# Side-chain swaps in a nanobody against toxin ParE1/3/4

The nanobody covers a mostly helical surface of toxin ParE1/3/4 from Hyphomicrobiales, along with a short stretch of strand. Charged side chains, most of them positive, lie there among aromatic and aliphatic ones.

Target sequence, possibly one domain of the protein: MPVKIVWTQAARSGLKKIYKDIAREQPLAADRYAARLRGKILLLVDQPRLGQRHEDISPAARMLVEAPYVVLYETQPNTDDGPIDVIEIVHVVDGRRDLRALY

Starting nanobody: EVQLVESGGGVVQPGGSLRLSCAASGFTDGFTIMYWYRQAAGIERELIARIGEDDLIYYVDSVKGRFTISRDNSENTMYLQMNSLRAEDTGLYYCAAIDLRPTSPDDGEYWGQGTLVTVSS

Structure prediction before any mutation:
């Protein structure tokens, strides 16, 4: 079964906010940035554990970085090896925020 | 399945007008950006206009003031109103779309097959 990517409402809202904030000033820059984020998220299909664990943020959290923004995600099952069924994108936010406060 | 179908191309004299349409179907979640590109003979495909969420719009300088992009969400159709057409506007016009929230590895960029615009005297 191929890995599924699902998005929480918080992650959907976060991506939309980042995109709109950039696009208001520079629409093509927003498009390029969103494409880079999208491409990095798609790497998770083949490498679900690519993002390092960040238990300092949340027990199940893993992080991808596309500075200045981060993608916080979780795998299902939450294991260190073996197959992964689902990648859940939980937050997409400015990495300079207090990330623990999101949980 | 996502499909984009352009229409409205044709032959027109300089200074004339055309309205292109791009009918979209198969999108399940509406966080998309839509584009018009054109390709003249011997030249690489060029982005000419784009419309994103909340109708944020971009035009390349060569069409500003002459072309207007718009979207009708009730009909899932994007338009390009082209006024004051010039010979250099001749080319194959493509619509394209991208979904910004991938849910599978097969989510990608989508392209129409193009509609031909010829501006000649």
């Amino acid at each position: 079964m191929p890995v599924k990517i699902v998005w929480t409402q918080a992650a959907r809202s976060g991506l939309k906010k980042i995109y709109k904030d950039i696009a208001r000033e520079q629409p093509l820059a927003a498009d390029r940035y969103a494409a880079r984020l999208r491409g990095k998220i798609l790497l998770l299909v083949d490498q679900p554990r690519l993002g390092q664990r960040h238990e300092d943020i949340s027990p199940a959290a893993r992080m991808l970085v596309e500075a200045p923004y981060v993608v916080l995600y979780e795998t299902q099952p939450n294991t260190d090896d073996g197959p992964i069924d689902v990648i859940e994108i939980v937050h997409v936010v400015d990495g300079r925020r207090d990330l623990r406060a999101l949980y | 399945e996502v499909q984009l179908v352009e229409s409205g191309g044709g032959v027109v004299q300089p200074g004339g007008s055309l309205r292109l349409s791009c009918a979209a179907s198969g999108f399940t979640d509406g966080f998309t950006i839509m584009y018009w590109y054109r390709q003249a003979a011997g030249i690489e495909r060029e982005l000419i206009a784009r419309i994103g969420e909340d109708d944020l719009i971009y035009y390349v300088d060569s069409v500003k003031g002459r072309f207007t992009i718009s979207r009708d969400n009730s009909e899932n159709t994007m338009y390009l109103q082209m006024n004051s057409l010039r010979a250099e506007d001749t080319g194959l016009y493509y619509c394209a779309a991208i979904d910004l929230r991938p849910t599978s590895p097969d989510d990608g960029e989508y392209w129409g097959q193009g509609t031909l615009v010829t501006v000649s005297s």

None of these binders has been made or assayed; structures and outcomes alike are computed. Numbering is sequential along each chain and follows no antibody scheme. Each trial alters the binding loops (CDR1, CDR2, CDR3) of the running best, initially the starting nanobody.

## Trial 1: Asp29Arg and Glu53Asp

Problem: Is predicted binding better after Asp29Arg in CDR1 and Glu53Asp in CDR2, or not?

Solution: Not better; it is about unchanged, and neither swap is kept. Position 29 loses its salt bridge to target Arg12, and position 53 its faint contact with target Lys16. Neither interaction appears essential.

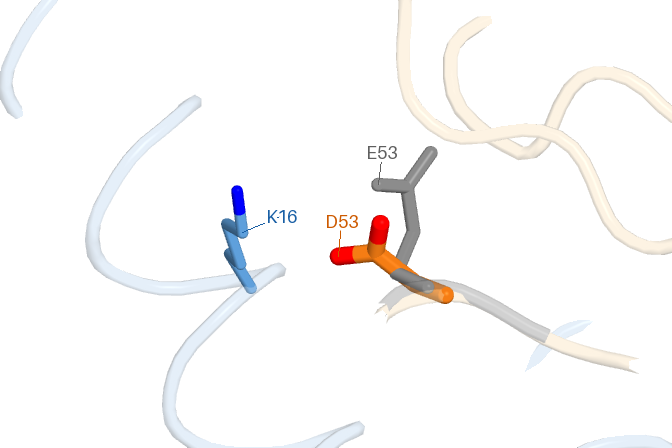
Glu53Asp beside target Lys16, with the old side chain gray, the new one orange and the target blue. The close-ups each come from a single predicted structure, whose polar contacts are dashed; the text follows the consensus of the predictions, so the two can differ.

## Trial 2: Phe31Ile and Ile33Val

Problem: Briefly, what do Phe31Ile and Ile33Val in CDR1 do to binding?

Solution: Little effect is predicted, and both are dropped. Phe31 rests against target Leu15, Lys16 and Tyr19, whereas Ile31 finds no lasting partner. The shorter Val33 still reaches target Tyr19 but loses Asp31. The contacts do not explain why this lost packing costs so little.

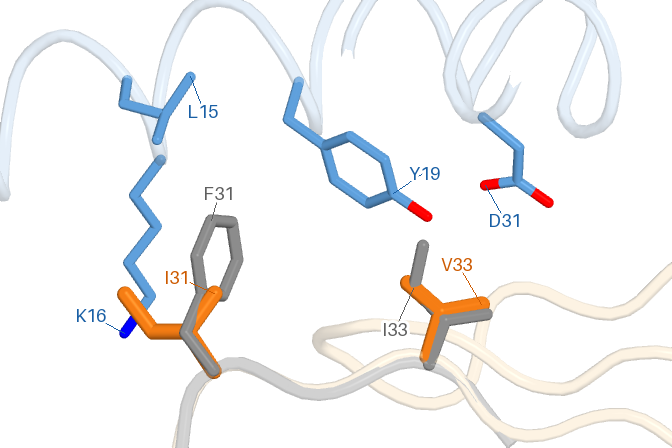
Phe31Ile and Ile33Val with target Leu15, Lys16, Tyr19 and Asp31.

## Trial 3: Arg50Phe and Asp54Lys

Problem: Could Arg50Phe and Asp54Lys in CDR2 boost affinity for the target?

Solution: No, predicted binding falls sharply, and the pair is discarded. Arg50 forms a salt bridge with target Asp31 and hydrogen bonds to target Tyr19 and the Pro27 backbone, while Asp54 pairs with target Lys20. The variant cannot be placed reliably. Losing these charge pairs is a plausible cause, though the two swaps cannot be separated.

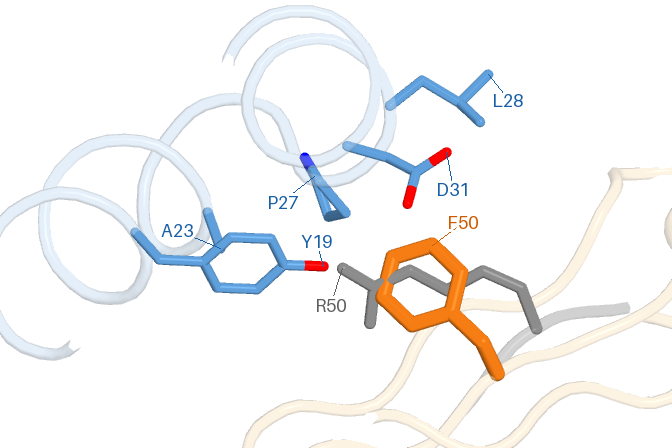
Arg50Phe with target Tyr19, Pro27 and Asp31.

## Trial 4: Tyr58Leu and Pro102Glu

Problem: Do Tyr58Leu in CDR2 and Pro102Glu in CDR3 leave the target more firmly bound?

Solution: No, less firmly by prediction, so the running best stands. Tyr58 lies against target Leu28. Pro102 touches target Arg38 and Leu42, and its backbone hydrogen bonds to target Trp7. The variant's placement is uncertain, but losing aromatic surface or proline's rigidity could matter.

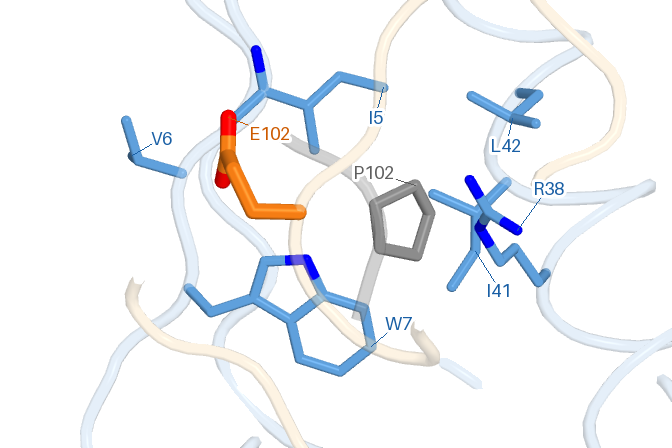
Pro102Glu with target Trp7, Arg38 and Leu42.

## Trial 5: Asp107Thr

Problem: Is binding better after Asp107Thr in CDR3, or not?

Solution: Not better; computed binding is similar, and Asp107 stays. Either residue hydrogen bonds to target Arg38 through its backbone, which may explain the tolerance. Elsewhere, binder Glu109 gains a salt bridge to target Arg38 as binder Asp54 loses one to target Lys20.

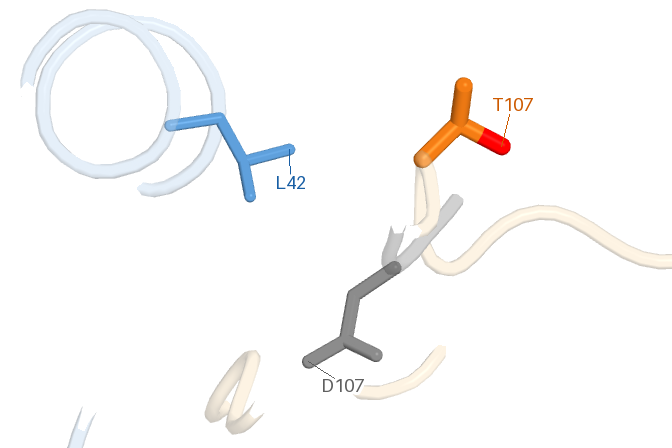
Asp107Thr near target Leu42, with the old binder laid onto the new pose.

## Trial 6: Leu100Glu and Thr103Ile

Problem: In short, how do Leu100Glu and Thr103Ile in CDR3 affect binding?

Solution: They are predicted to impair it severely, and neither is kept. Leu100 nestles against target Tyr19 and Ala34, and Thr103 hydrogen bonds to target Ile5, backbone to backbone. No dependable arrangement emerges for the variant. Burying a charge at position 100 may be costly, although Ile103 could also disturb the loop.

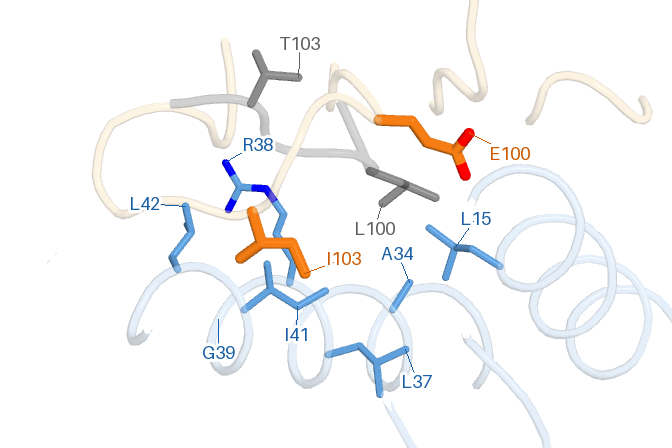
Leu100Glu and Thr103Ile near target Leu15, Ala34, Arg38 and Leu42, with the variant laid onto the earlier pose.

## Trial 7: Arg101Phe and Ser104Asp

Problem: Could Arg101Phe and Ser104Asp in CDR3 raise affinity?

Solution: Yes, they are expected to raise it, and both enter the running best. Arg101 touches target Trp7, Arg12 and Leu15, but holds its positive charge close to that of Arg12. Phe101 keeps those partners and adds target Lys16, plausibly relieving repulsion. Position 104 only grazes target Leu42 before and after, yet its share of the gain is unknown.

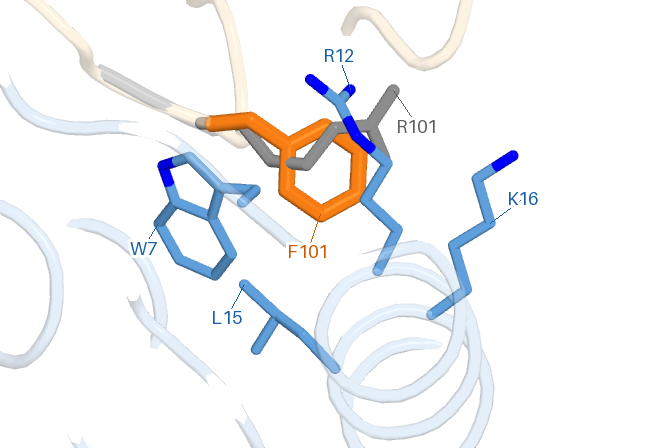
Arg101Phe with target Trp7, Arg12, Leu15 and Lys16.

## Trial 8: Arg50Ile and Pro102Met

Problem: Is the target held more firmly with Arg50Ile in CDR2 and Pro102Met in CDR3?

Solution: No, less firmly in the model, so both are dropped. Ile50 touches target Asp31 but cannot supply arginine's salt bridge or hydrogen bonds. Met102 still meets target Arg38 and Leu42 but loses the packing and backbone hydrogen bond with target Trp7. Either loss could be responsible.

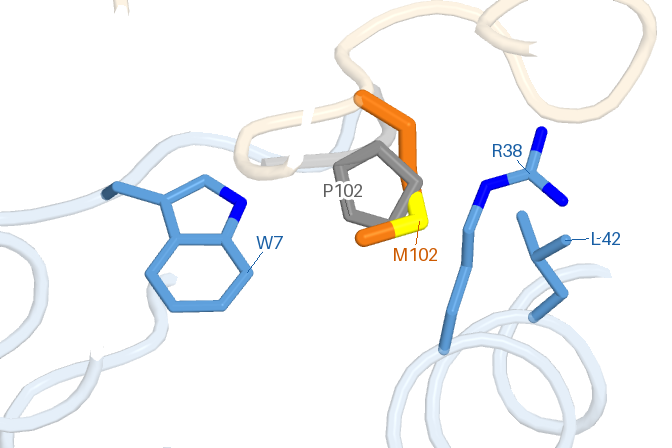
Pro102Met with target Trp7, Arg38 and Leu42.

## Trial 9: Ile33Phe

Problem: Is binding better after Ile33Phe in CDR1, or not?

Solution: It is predicted to be worse, and Ile33 stays. Both side chains contact target Tyr19, but with Phe33 present, binder Phe31 no longer does. The larger ring may crowd its neighbor.

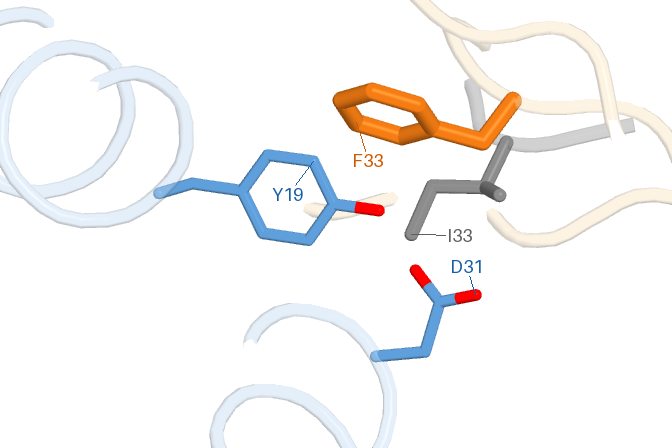
Ile33Phe with target Tyr19 and Asp31.

## Trial 10: Phe31Tyr and Gly52Val

Problem: Briefly, what do Phe31Tyr in CDR1 and Gly52Val in CDR2 do to binding?

Solution: They improve predicted binding and are carried forward. Tyr31 keeps phenylalanine's contacts with target Lys16, Tyr19 and Lys20. Gly52 has no stable partner, whereas Val52 reaches target Tyr19, perhaps filling a gap. Binder Ile98 and Asp99 also regain contact with target Arg38. The gain belongs to the pair of swaps.

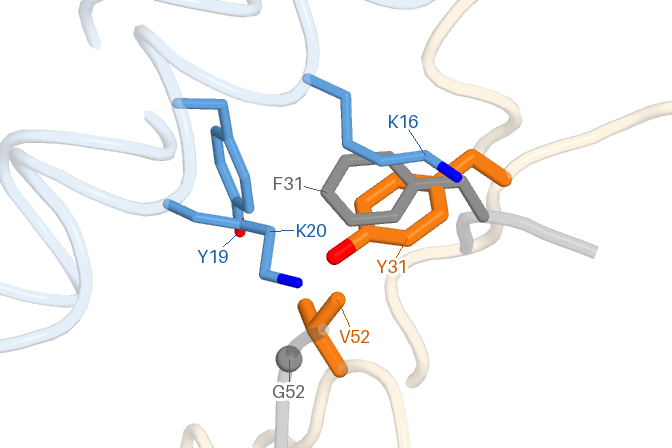
Phe31Tyr and Gly52Val with target Lys16, Tyr19 and Lys20.

## Trial 11: Glu53Asp

Problem: Could Glu53Asp alone, in CDR2, boost affinity?

Solution: No, modelled binding stays about level, and Glu53 remains. In the running best it forms a salt bridge with target Lys20. The shorter aspartate does too, so either length seems adequate.

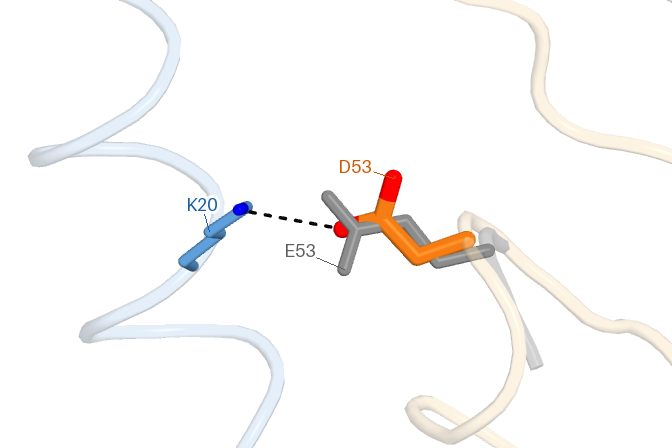
Glu53Asp with target Lys20.

## Trial 12: Glu109Asp

Problem: With Glu109Asp in CDR3, does the binder hold on more firmly than the running best?

Solution: No, about as firmly by prediction, and the swap is dropped. Glu109 has no consistent target contact here, and Asp109 merely brushes target Arg38, suggesting a peripheral position.

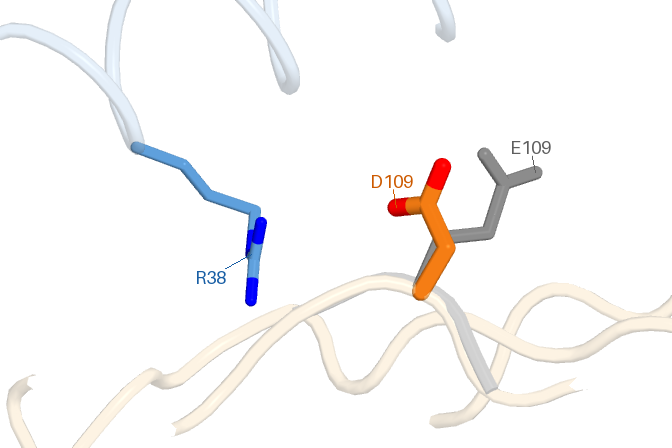
Glu109Asp with target Arg38.

## Trial 13: Tyr31Phe and Phe101Glu

Problem: Is binding better after Tyr31Phe in CDR1 and Phe101Glu in CDR3, or not?

Solution: Computed binding is worse, and neither is kept. Position 31 retains its partners. Glu101 gains a salt bridge to target Arg12, but both it and binder Leu100 lose contact with target Leu15. That points toward position 101, though this trial does not isolate it.

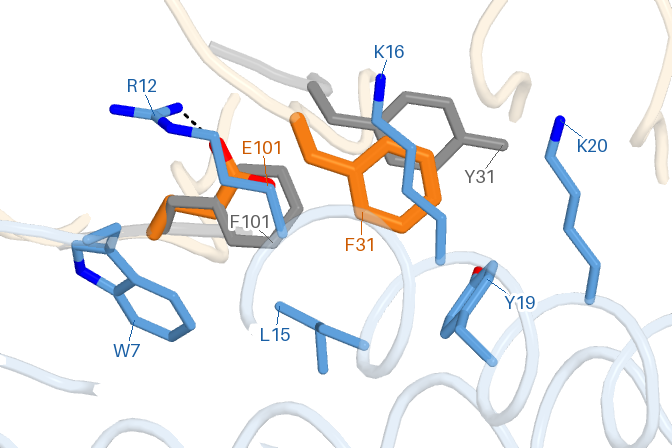
Tyr31Phe and Phe101Glu with target Trp7, Arg12, Leu15, Lys16, Tyr19 and Lys20.

## Trial 14: Leu56Trp and Tyr58Ile

Problem: In short, how do Leu56Trp and Tyr58Ile in CDR2 affect binding?

Solution: They greatly impair predicted binding and are discarded. Leu56 sits on target Ala23 and Arg24, while the bulkier Trp56 meets target Lys20 and Arg24. Tyr58 covers target Pro27 and Leu28, while Ile58 reaches only Pro27. A poorer fit at either position may be the cause.

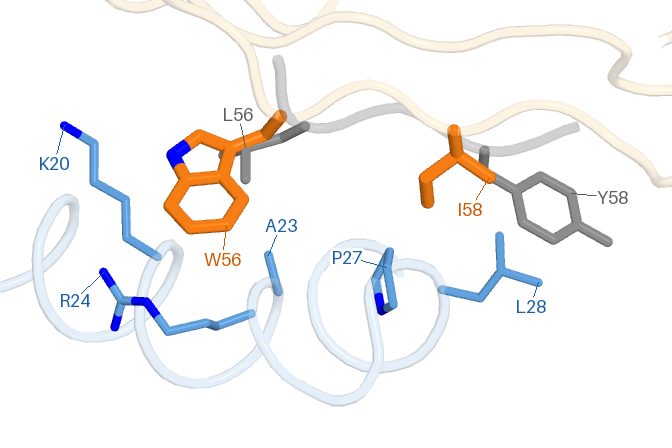
Leu56Trp and Tyr58Ile with target Lys20, Ala23, Arg24, Pro27 and Leu28.

## Trial 15: Asp29Asn

Problem: Could Asp29Asn in CDR1 strengthen binding?

Solution: No, it is expected to stay roughly level, and the running best stands. Neutral asparagine loses the salt bridge to target Arg12 but keeps the backbone hydrogen bond to it. The charge pair seems to add little, perhaps because water competes for both partners.

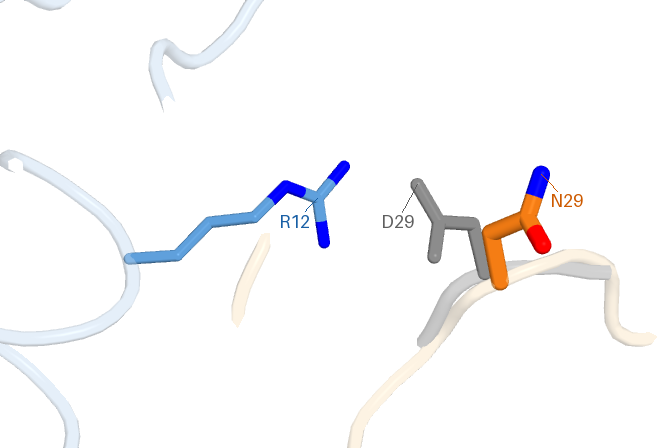
Asp29Asn with target Arg12.

## Trial 16: Asp29Gln

Problem: Does Asp29Gln in CDR1 leave the target more firmly bound?

Solution: No, about as firmly in the model, and it is not adopted. Gln29 only skims target Arg12, losing both the salt bridge and the backbone hydrogen bond. Even that bond appears dispensable.

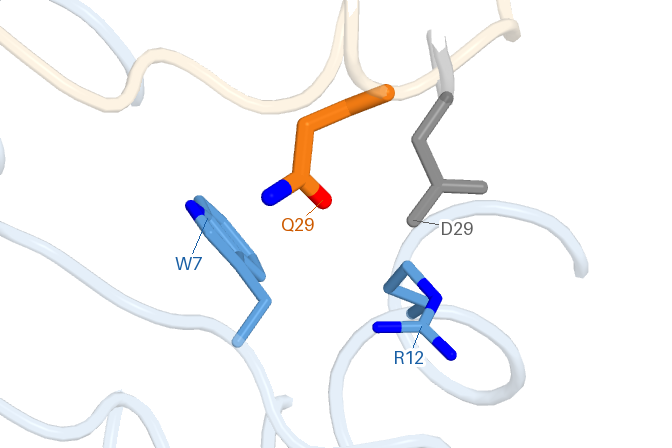
Asp29Gln with target Trp7 and Arg12.

## Trial 17: Phe101Glu

Problem: Is binding better after Phe101Glu alone, in CDR3, or not?

Solution: It is worse by prediction, so Phe101 stays. Glu101 still touches target Trp7, Arg12 and Leu15 and adds a salt bridge to Arg12, while binder Leu100 trades target Leu15 for Ala34. With the Arg101 design also trailing, this patch seems to prefer an uncharged ring to either charge.

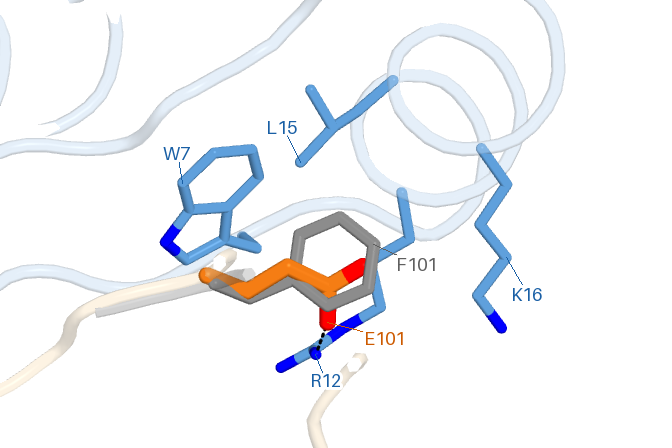
Phe101Glu with target Trp7, Arg12, Leu15 and Lys16.

## Trial 18: Asp29Tyr

Problem: Briefly, what does Asp29Tyr in CDR1 do to binding?

Solution: It improves computed binding and joins the running best. Tyr29 gives up aspartate's bonds to target Arg12, lies against target Trp7 and Arg12, and hydrogen bonds to the Trp7 backbone. Arginine, asparagine and glutamine here make no such contact with Trp7, which probably explains the difference. The gain comes despite binder Tyr31 losing contact with target Tyr19.

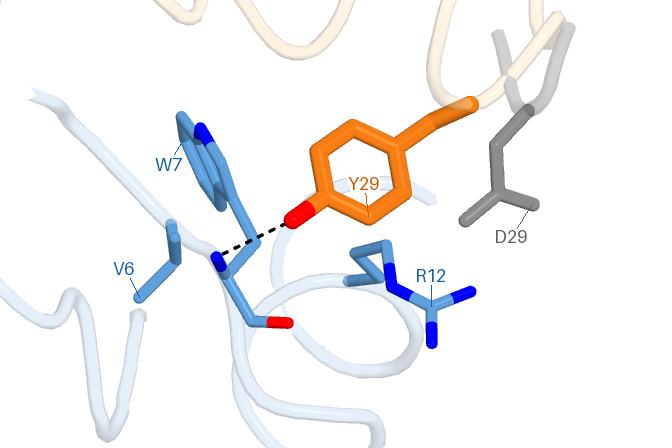
Asp29Tyr with target Val6, Trp7 and Arg12.

## Trial 19: Pro105Met

Problem: Could Pro105Met in CDR3 boost affinity?

Solution: No, predicted binding stays about level, and Pro105 remains. Both nonpolar side chains rest on target Val45. A new salt bridge between binder Asp107 and target Arg38 brings no evident benefit.

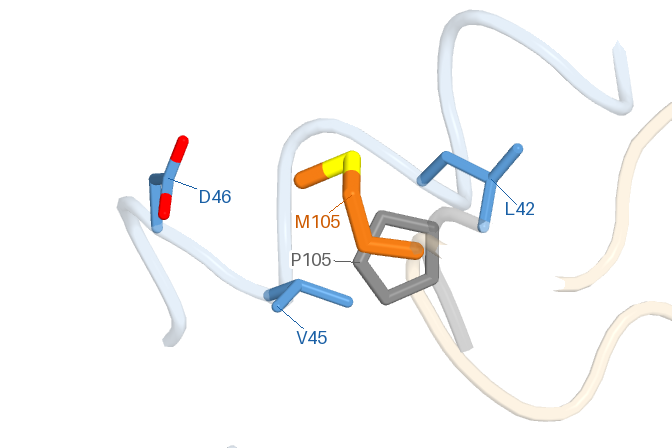
Pro105Met with target Leu42, Val45 and Asp46.

## The resulting design

The overall best carries Asp29Tyr, Phe31Tyr, Gly52Val, Arg101Phe and Ser104Asp. It is predicted to bind far better than the starting nanobody, and its interface is modelled with confidence.

Final sequence: EVQLVESGGGVVQPGGSLRLSCAASGFTYGYTIMYWYRQAAGIERELIARIVEDDLIYYVDSVKGRFTISRDNSENTMYLQMNSLRAEDTGLYYCAAIDLFPTDPDDGEYWGQGTLVTVSS

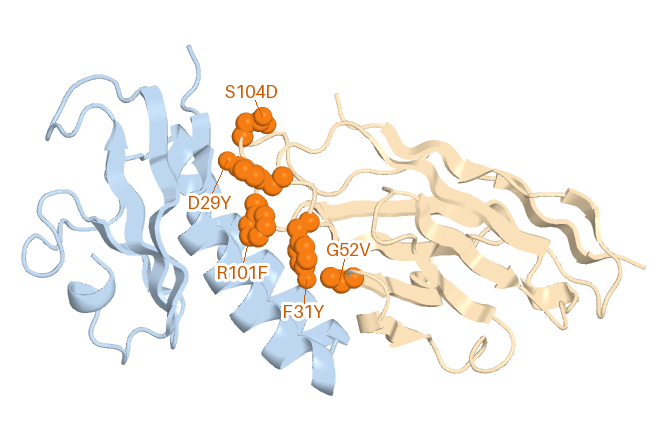
The final complex, with the target pale blue, the binder pale orange and the side chains that differ from the start as orange spheres.

## What does this target want from a binder?

The predictions favor aromatic rings at binder positions 29 and 101, against target Trp7 and Arg12. At both positions, a ring outperforms an acid that forms a salt bridge to Arg12. Around target Tyr19 they favor moderately sized nonpolar side chains, namely binder Ile33, Val52 and Leu100, with Tyr31 nearby on target Lys16.

They also favor keeping binder Arg50 paired with target Asp31, binder Leu56 and Tyr58 over target Arg24, Pro27 and Leu28, and the backbones of binder Pro102 and Thr103 bonded to the target strand. The evidence for these positions, as for 31, 52 and 100, comes from paired swaps. Binder positions 53, 105, 107 and 109 tolerate the replacements tried.

The predictions argue against phenylalanine at binder position 33 and glutamate at 101. Less directly, they argue against removing Arg50 or Pro102, placing a charge at 100, or combining a bulkier residue at 56 with a smaller one at 58.